# A minibinder against bacterial L-threonylcarbamoyladenylate synthase

The binder covers a mostly helical patch of bacterial L-threonylcarbamoyladenylate synthase, where exposed tryptophan and phenylalanine rings lie among polar and charged side chains. It has 64 residues and meets this surface with two helices.

Target sequence: MNGDFREDLKRACEVMQKGGVILYPTDTIWGIGCDATNPEAVKRVYDIKKRADSKAMLVLVDSTVKVNFYVSDVPAVAWDLIEFTTKPLTIIYDGARNLAENLLAEDGSVGIRVTAEEFSKQLCFRFRKAIVSTSANISGQPSPANFSEISEEVKQAVDYIVEYRQDEVGHPKPSSIIKLGKRGEVKIIRE

Starting binder sequence: SKEEFKKGVLEAWIAFMHSLNREAPETMREMKGYSLDEQMDAIEEHDKIFKEEKAIFEALLAID

Predicted starting complex, target first:
Amino acid sequence: MNGDFREDLKRACEVMQKGGVILYPTDTIWGIGCDATNPEAVKRVYDIKKRADSKAMLVLVDSTVKVNFYVSDVPAVAWDLIEFTTKPLTIIYDGARNLAENLLAEDGSVGIRVTAEEFSKQLCFRFRKAIVSTSANISGQPSPANFSEISEEVKQAVDYIVEYRQDEVGHPKPSSIIKLGKRGEVKIIRE
Amino acid sequence: SKEEFKKGVLEAWIAFMHSLNREAPETMREMKGYSLDEQMDAIEEHDKIFKEEKAIFEALLAID
């Protein structure tokens, strides 16, 4: 399995570098993704999902250190939370930067997950920029648990579908979600 | 004891993380106005150091 996805990494990066949209596996469920710094690509993802721009999306990065590129003044507790978590964790931070503005919540906050899953981690590393991650469904429909549950409409709307892990039939749990205030205040959104 | 040793390793790891948490934002502030690639090059250097140190701490915590 390792190494089997090298062509997927190359193709997904090439597509996103041109402002394209991909369908890819993550540390949770399959996601629709794009260059998180490209507002036109982000708009395409909203359009595919039929989702209002005012409903922010989250992004993936490959390392805790890289959060500092996208968030002003990351609270120290965030590092403890990320590095000691035993399951996928999304943290919502205030003070987002270097991301497409139409990706952010109205208050300037953004959800970021540091992925430990090998494909999405290597994808983020190779692409060098945060990658949008949102469930692979039209807004209002159930989130697909695996690739086989993803609608043909979504599959036909993206520019590249990663081949790796299409055969999996699992039902992974969604990530935990925590909101983290500028002074380190912790609010659990979803366990 | 093994327990005291591993506690010390963990405390050193947390202290290292907090020092890097201070250094990375300072680097980003100093590089305001640099190209995106130059800023990411700097953050990737911090990331390389982080990963190297993490591997050491994980190896130490795995000692029986």
């Amino acid at each position: 399995m390792n190494g089997d996805f090298r062509e997927d990494l190359k193709r997904a990066c090439e597509v996103m570098q041109k402002g394209g949209v991909i369908l890819y596996p993550t540390d949770t469920i399959w996601g629709i993704g794009c260059d998180a710094t490209n507002p036109e690509a982000v708009k395409r993802v909203y359009d595919i999902k039929k989702r209002a721009d005012s409903k922010a999306m989250l992004v993936l990065v490959d390392s805790t250190v890289k959060v500092n590129f996208y968030v002003s003044d990351v609270p120290a507790v965030a590092w403890d939370l990320i590095e000691f978590t035993t399951k996928p964790l999304t943290i919502i931070y205030d003070g987002a930067r270097n991301l497409a503005e139409n990706l952010l919540a109205e208050d300037g906050s953004v959800g970021i997950r540091v992925t430990a899953e090998e494909f999405s981690k290597q994808l983020c590393f190779r692409f060098r920029k945060a990658i949008v991650s949102t469930s692979a469904n039209i807004s209002g429909q159930p989130s697909p648990a695996n690739f086989s549950e993803i609608s043909e409409e979504v599959k036909q709307a993206v520019d590249y579908i990663v081949e790796y892990r299409q055969d999996e039939v699992g039902h992974p749990k969604p990530s935990s979600i925590i909101k983290l205030g500028k002074r380190g205040e912790v609010k659990i959104i979803r366990e | 004891s093994k327990e005291e040793f591993k506690k010390g390793v963990l405390e050193a790891w947390i202290a290292f993380m907090h020092s890097l948490n201070r250094e990375a934002p300072e680097t980003m502030r100093e590089m305001k106005g640099y190209s995106l690639d130059e800023q990411m090059d700097a953050i990737e250097e911090h990331d390389k150091i982080f990963k190297e140190e993490k591997a050491i701490f994980e190896a130490l915590l795995a000692i029986d």

Every structure here is predicted, and every binding outcome is inferred from those predictions, not measured. Each design is compared with the baseline, the best binder so far, which begins as the starting sequence.

## 1. Position 39

Swapping Q to T at position 39 seems strongly unfavorable to predicted binding. Binder Q39, in helix 2, rests against target F69, whereas the variant cannot be placed reliably. Threonine is shorter and branches near the backbone, so it may both miss the ring and strain the helix.

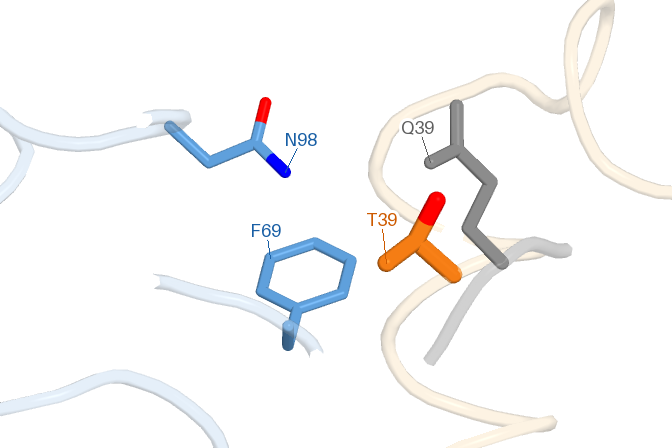
Q to T at position 39, overlaid on the earlier pose, with the old side chain gray, the new one orange and target F69 and N98 blue. Each close-up shows one of several predicted models, with close polar atoms joined by dashes; only those that persist from model to model count as bonds in the text.

## 2. Positions 20 and 24

With L to G at position 20 and A to L at position 24, the binder is expected to bind far less tightly. In helix 1, position 20 loses target W79, while position 24 still touches target N68. The binder shifts, and its L10 and I14 leave target F84. Glycine's flexibility or leucine's bulk could be responsible.

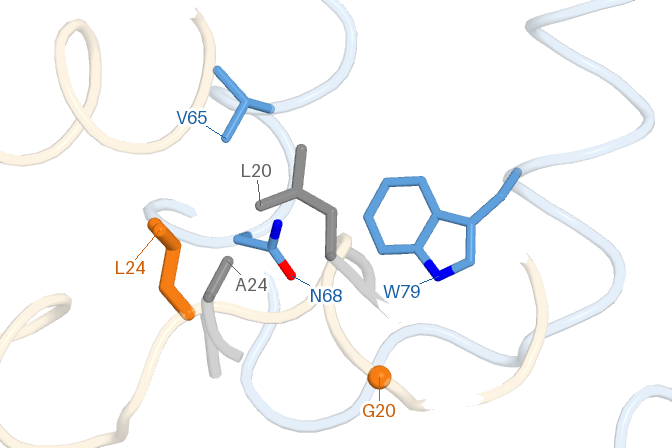
L to G at position 20 and A to L at position 24, beside target V65, N68 and W79.

## 3. Positions 21 and 43

For the variant with N to M at position 21 and I to W at position 43, the modelled interface binds worse. Methionine touches target W79 but loses asparagine's hydrogen bond to it. In helix 2, position 43 trades target K66 for V65, N68 and F69, wider contact that apparently does not offset the pair's costs.

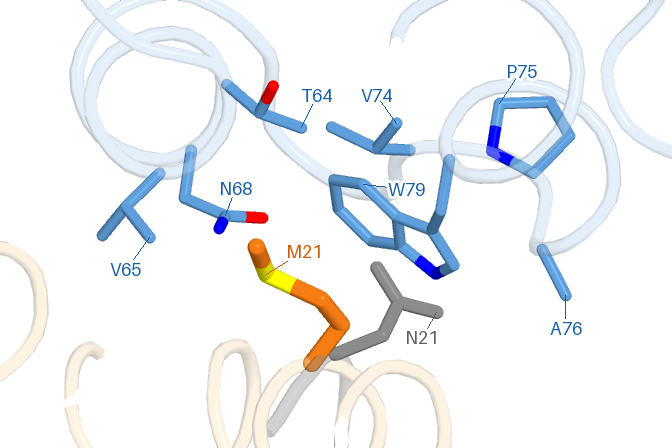
N to M at position 21, near target N68, A76 and W79.

## 4. Positions 20 and 21

With L to Q at position 20 and N to D at position 21, the predicted complex seems much more loosely bound. Glutamine loses leucine's contact with target W79. Aspartate keeps the hydrogen bond to that ring and touches target A76. Both lost nonpolar packing and a partly buried charge are plausible costs.

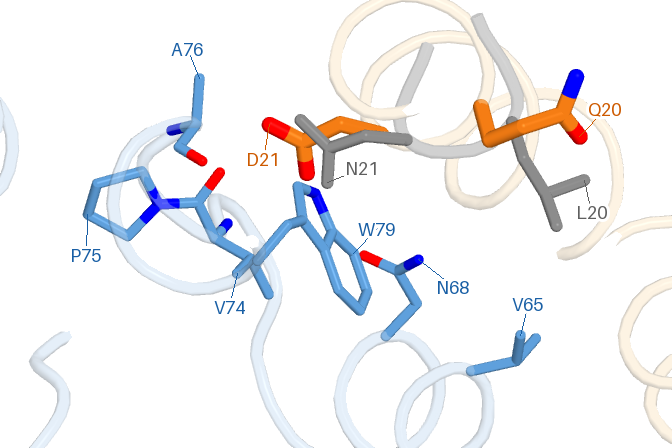
L to Q at position 20 and N to D at position 21, near target A76 and W79.

## 5. Position 17

The binder changes from M to F at position 17, and its computed affinity falls sharply. Methionine reaches from helix 1 to target W79, E83 and F84. Phenylalanine misses F84, and binder F50 also loses target W79. A rigid ring probably fits this site less well than a flexible chain.

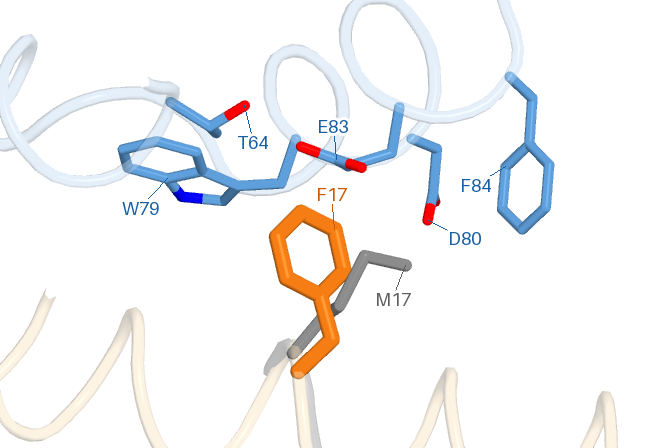
M to F at position 17, among target W79, E83 and F84.

## 6. Position 36

Swapping L to P at position 36 seems inconsequential for predicted binding, and the baseline keeps leucine. Leucine lies against target F69 and K129, while proline only grazes F69. Binder M40 picks up target K66, and binder M28 loses target F69. Proline may be tolerated because it sits near the start of helix 2.

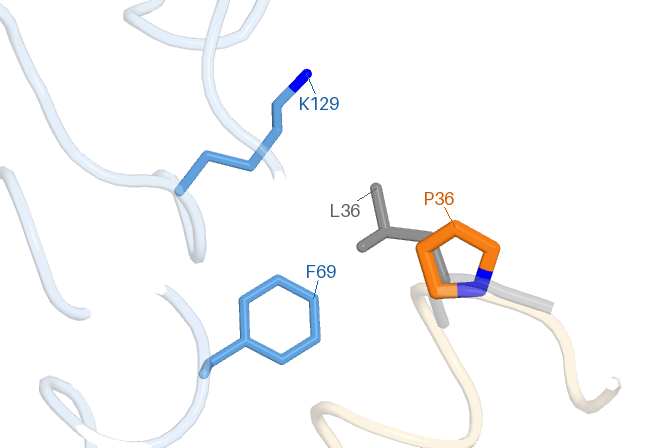
L to P at position 36, beside target F69 and K129.

## 7. Position 14

With I to Y at position 14, the binder is expected to bind less tightly. Either side chain meets target F84, but with tyrosine, binder L10, one turn away on helix 1, no longer does. The larger ring may crowd its neighbor out.

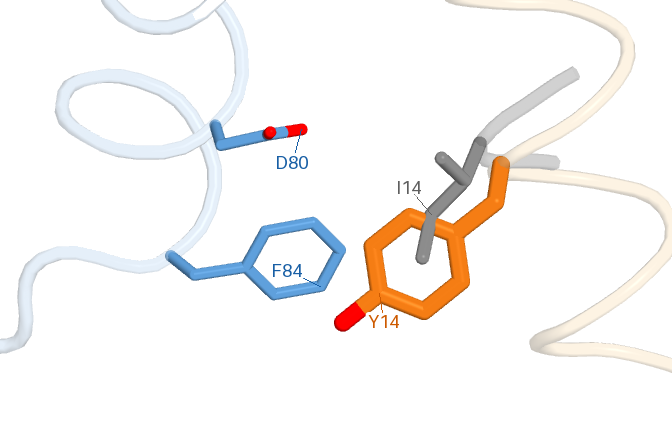
I to Y at position 14, beside target D80 and F84.

## 8. Position 50

With F to Y at position 50, the modelled interface binds about the same, and the swap is not kept. This helix 2 ring retains target V65, leaves W79 and now hydrogen-bonds to E83. Losses elsewhere, including the hydrogen bond from binder N21 to target W79, may cancel the gain.

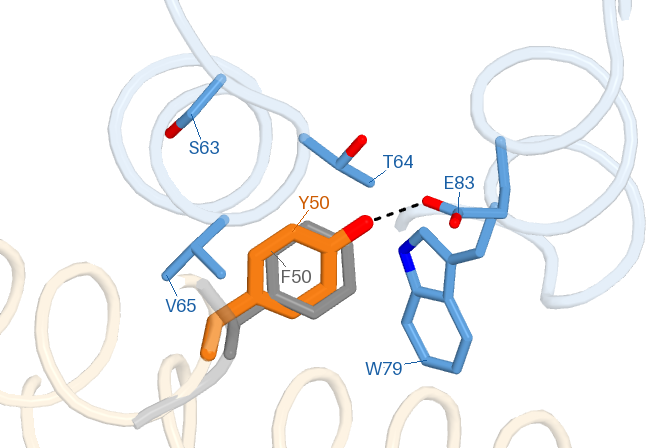
F to Y at position 50, near target V65, W79 and E83.

## 9. Positions 10 and 17

With L to F at position 10 and M to F at position 17, the predicted complex seems far more loosely bound. Position 10 keeps target F84, but position 17 exchanges it for target T64. Target W79 loses its contact with binder L20 and its hydrogen bond to binder N21. Design 5 suggests that the swap at 17 could suffice for the drop.

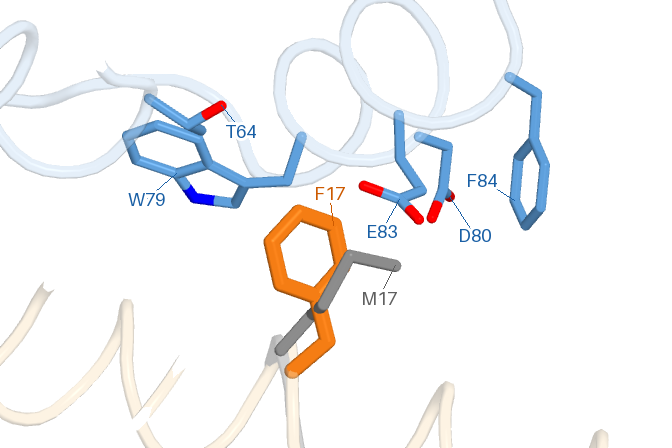
M to F at position 17, near target T64, W79, E83 and F84.

## 10. Position 17

The binder changes from M to L at position 17, and its computed affinity falls. Leucine keeps target W79 and E83 but misses F84. Target W79 again loses binder L20 and the hydrogen bond to binder N21. In this baseline, the shorter chain may seat helix 1 differently.

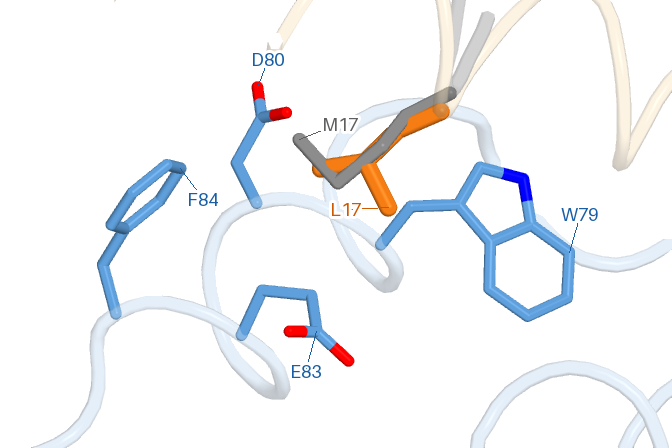
M to L at position 17, among target W79, E83 and F84.

## 11. Positions 40 and 47

Swapping M to W at position 40 and D to L at position 47 seems highly unfavorable to predicted binding. In the baseline's helix 2, M40 covers target F69, while binder D47 touches target V65 and hydrogen-bonds to S63, close to the like charge of D62. The variant has no dependable placement, so its contacts cannot explain the loss.

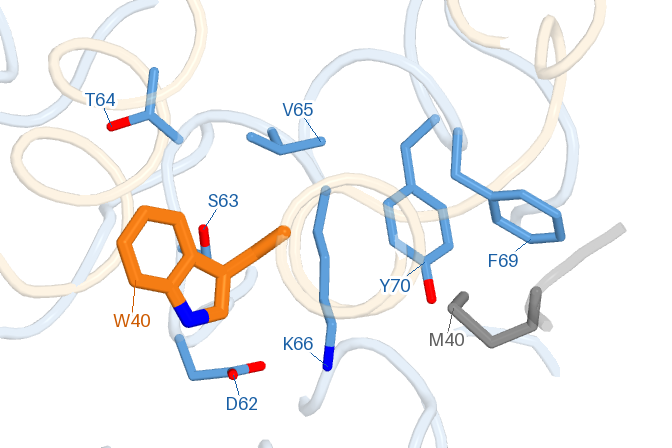
M to W at position 40, overlaid on the earlier pose near target K66, F69 and Y70.

## 12. Position 20

With L to Y at position 20, weaker binding is expected. Unlike leucine, which leans on target W79, tyrosine finds no lasting partner. Binder W13 and M17 also lose target F84. A compact nonpolar side chain seems to suit this spot better.

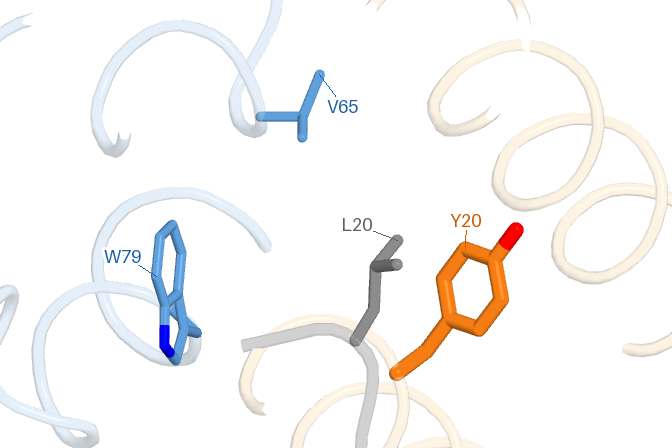
L to Y at position 20, beside target V65 and W79.

## 13. Positions 29 and 54

For the variant with R to Y at position 29 and K to A at position 54, the modelled interface binds far worse. Binder R29, in helix 1, has no consistent partner in the baseline, while binder K54, in helix 2, forms a salt bridge with target E83. Losing that bridge may matter, but neither swap is tested alone and the variant's placement is uncertain.

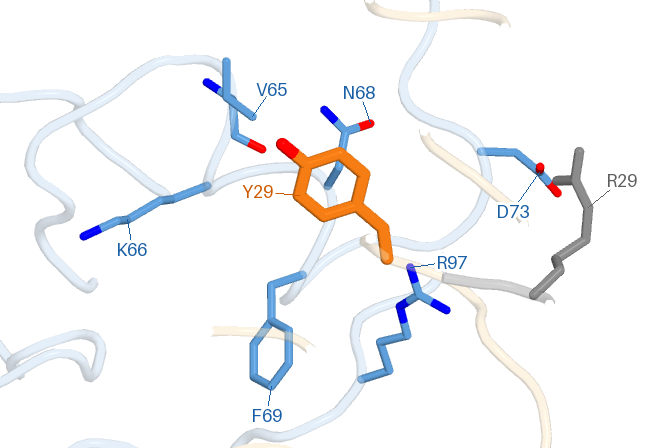
R to Y at position 29, overlaid on the earlier pose near target N68, D73 and R97.

## 14. Position 43

With I to L at position 43, the predicted complex seems more tightly bound, and this becomes the baseline. Isoleucine touches only target K66, whereas leucine also reaches V65 and F69. Binder M40 and E44 gain target K66, though binder D47 loses its hydrogen bond to target S63. Branching farther from the backbone may let helix 2 settle more snugly.

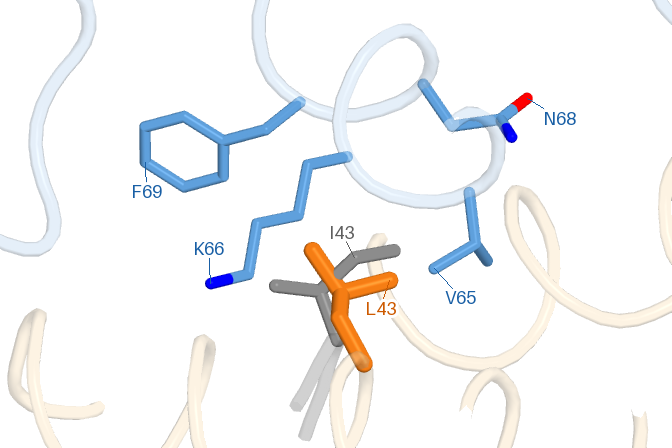
I to L at position 43, among target V65, K66, N68 and F69.

## 15. Positions 28 and 43

The binder changes from M to F at position 28 and L to D at position 43, and its computed affinity falls steeply. Both original side chains touch target F69, one from each helix, and the variant cannot be docked with confidence. Burying a charge or crowding in another ring could each disrupt this patch.

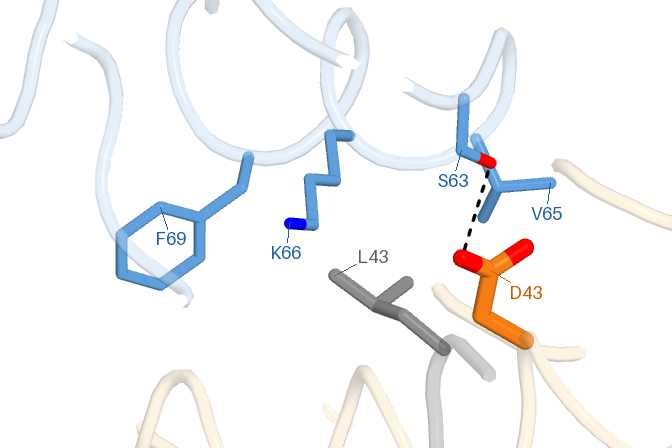
L to D at position 43, near target S63, V65, K66 and F69.

## 16. Positions 17 and 25

Swapping M to L at position 17 and P to N at position 25 seems favorable to predicted binding, and both join the baseline. Leucine this time keeps target W79, E83 and F84. Proline merely touches target N68, whereas asparagine hydrogen-bonds to it and to the backbone of target V74. It also meets target D73, which gains a salt bridge with binder R29.

Removing proline may also relax helix 1. Since leucine alone fares worse in design 10, its effect seems to depend on context, but no design isolates the swap at 25.

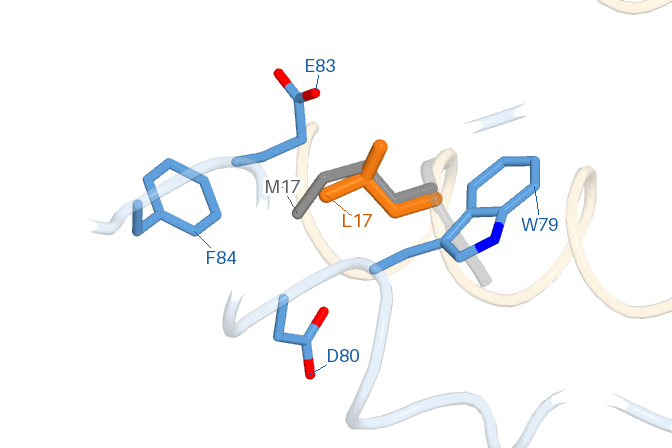
M to L at position 17, beside target W79, D80, E83 and F84.

## 17. Positions 26 and 43

With E to K at position 26 and L to I at position 43, the binder is expected to bind about as tightly, and neither swap is kept. Position 26, in helix 1, has no stable target contact either way. Isoleucine matches leucine's current contacts with target V65, N68 and F69 and adds K66. Leucine's earlier advantage may depend on its surroundings, or be masked by the second swap.

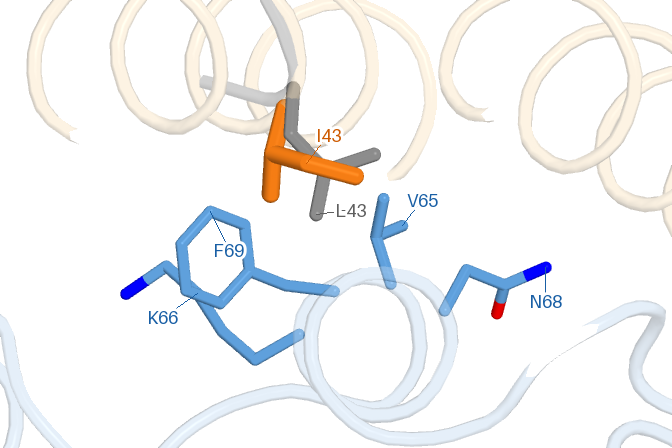
L to I at position 43, among target V65, K66, N68 and F69.

## The final design

Design 16 is the best overall, carrying M to L at position 17, P to N at position 25 and I to L at position 43. Its interface is modelled with confidence, and it is predicted to bind far better than the starting binder.

Final binder sequence: SKEEFKKGVLEAWIAFLHSLNREANETMREMKGYSLDEQMDALEEHDKIFKEEKAIFEALLAID

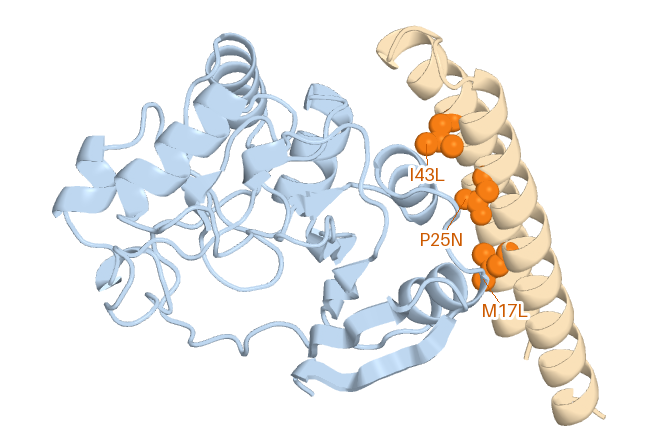
The final complex, with the target pale blue, the binder pale orange and the side chains that differ from the start as orange spheres.

## What the predictions favor

On helix 1, the predictions favor nonpolar cover for target W79 and F84, supplied by binder W13, I14, L20 and an aliphatic chain at 17 (methionine or, depending on context, leucine). Polar contacts lie alongside: binder H18 with target D80, binder N21 with target W79, both binder asparagines (21 and 25) with target N68 and the V74 backbone, and binder R29 with target D73.

On helix 2, they favor binder Q39, M40 and a medium aliphatic chain at 43 around target F69, plus an aromatic ring at 50. Binder D37, D41 and E44 pair with target R128, and binder K54 with target E83. Positions 26 and 36 appear tolerant.

The predictions disfavor tyrosine at 14 or 20, phenylalanine at 17 and threonine at 39. Paired swaps also argue, less directly, against glycine or glutamine at 20, replacing asparagine at 21, tryptophan or aspartate at 43, and removing the lysine at 54.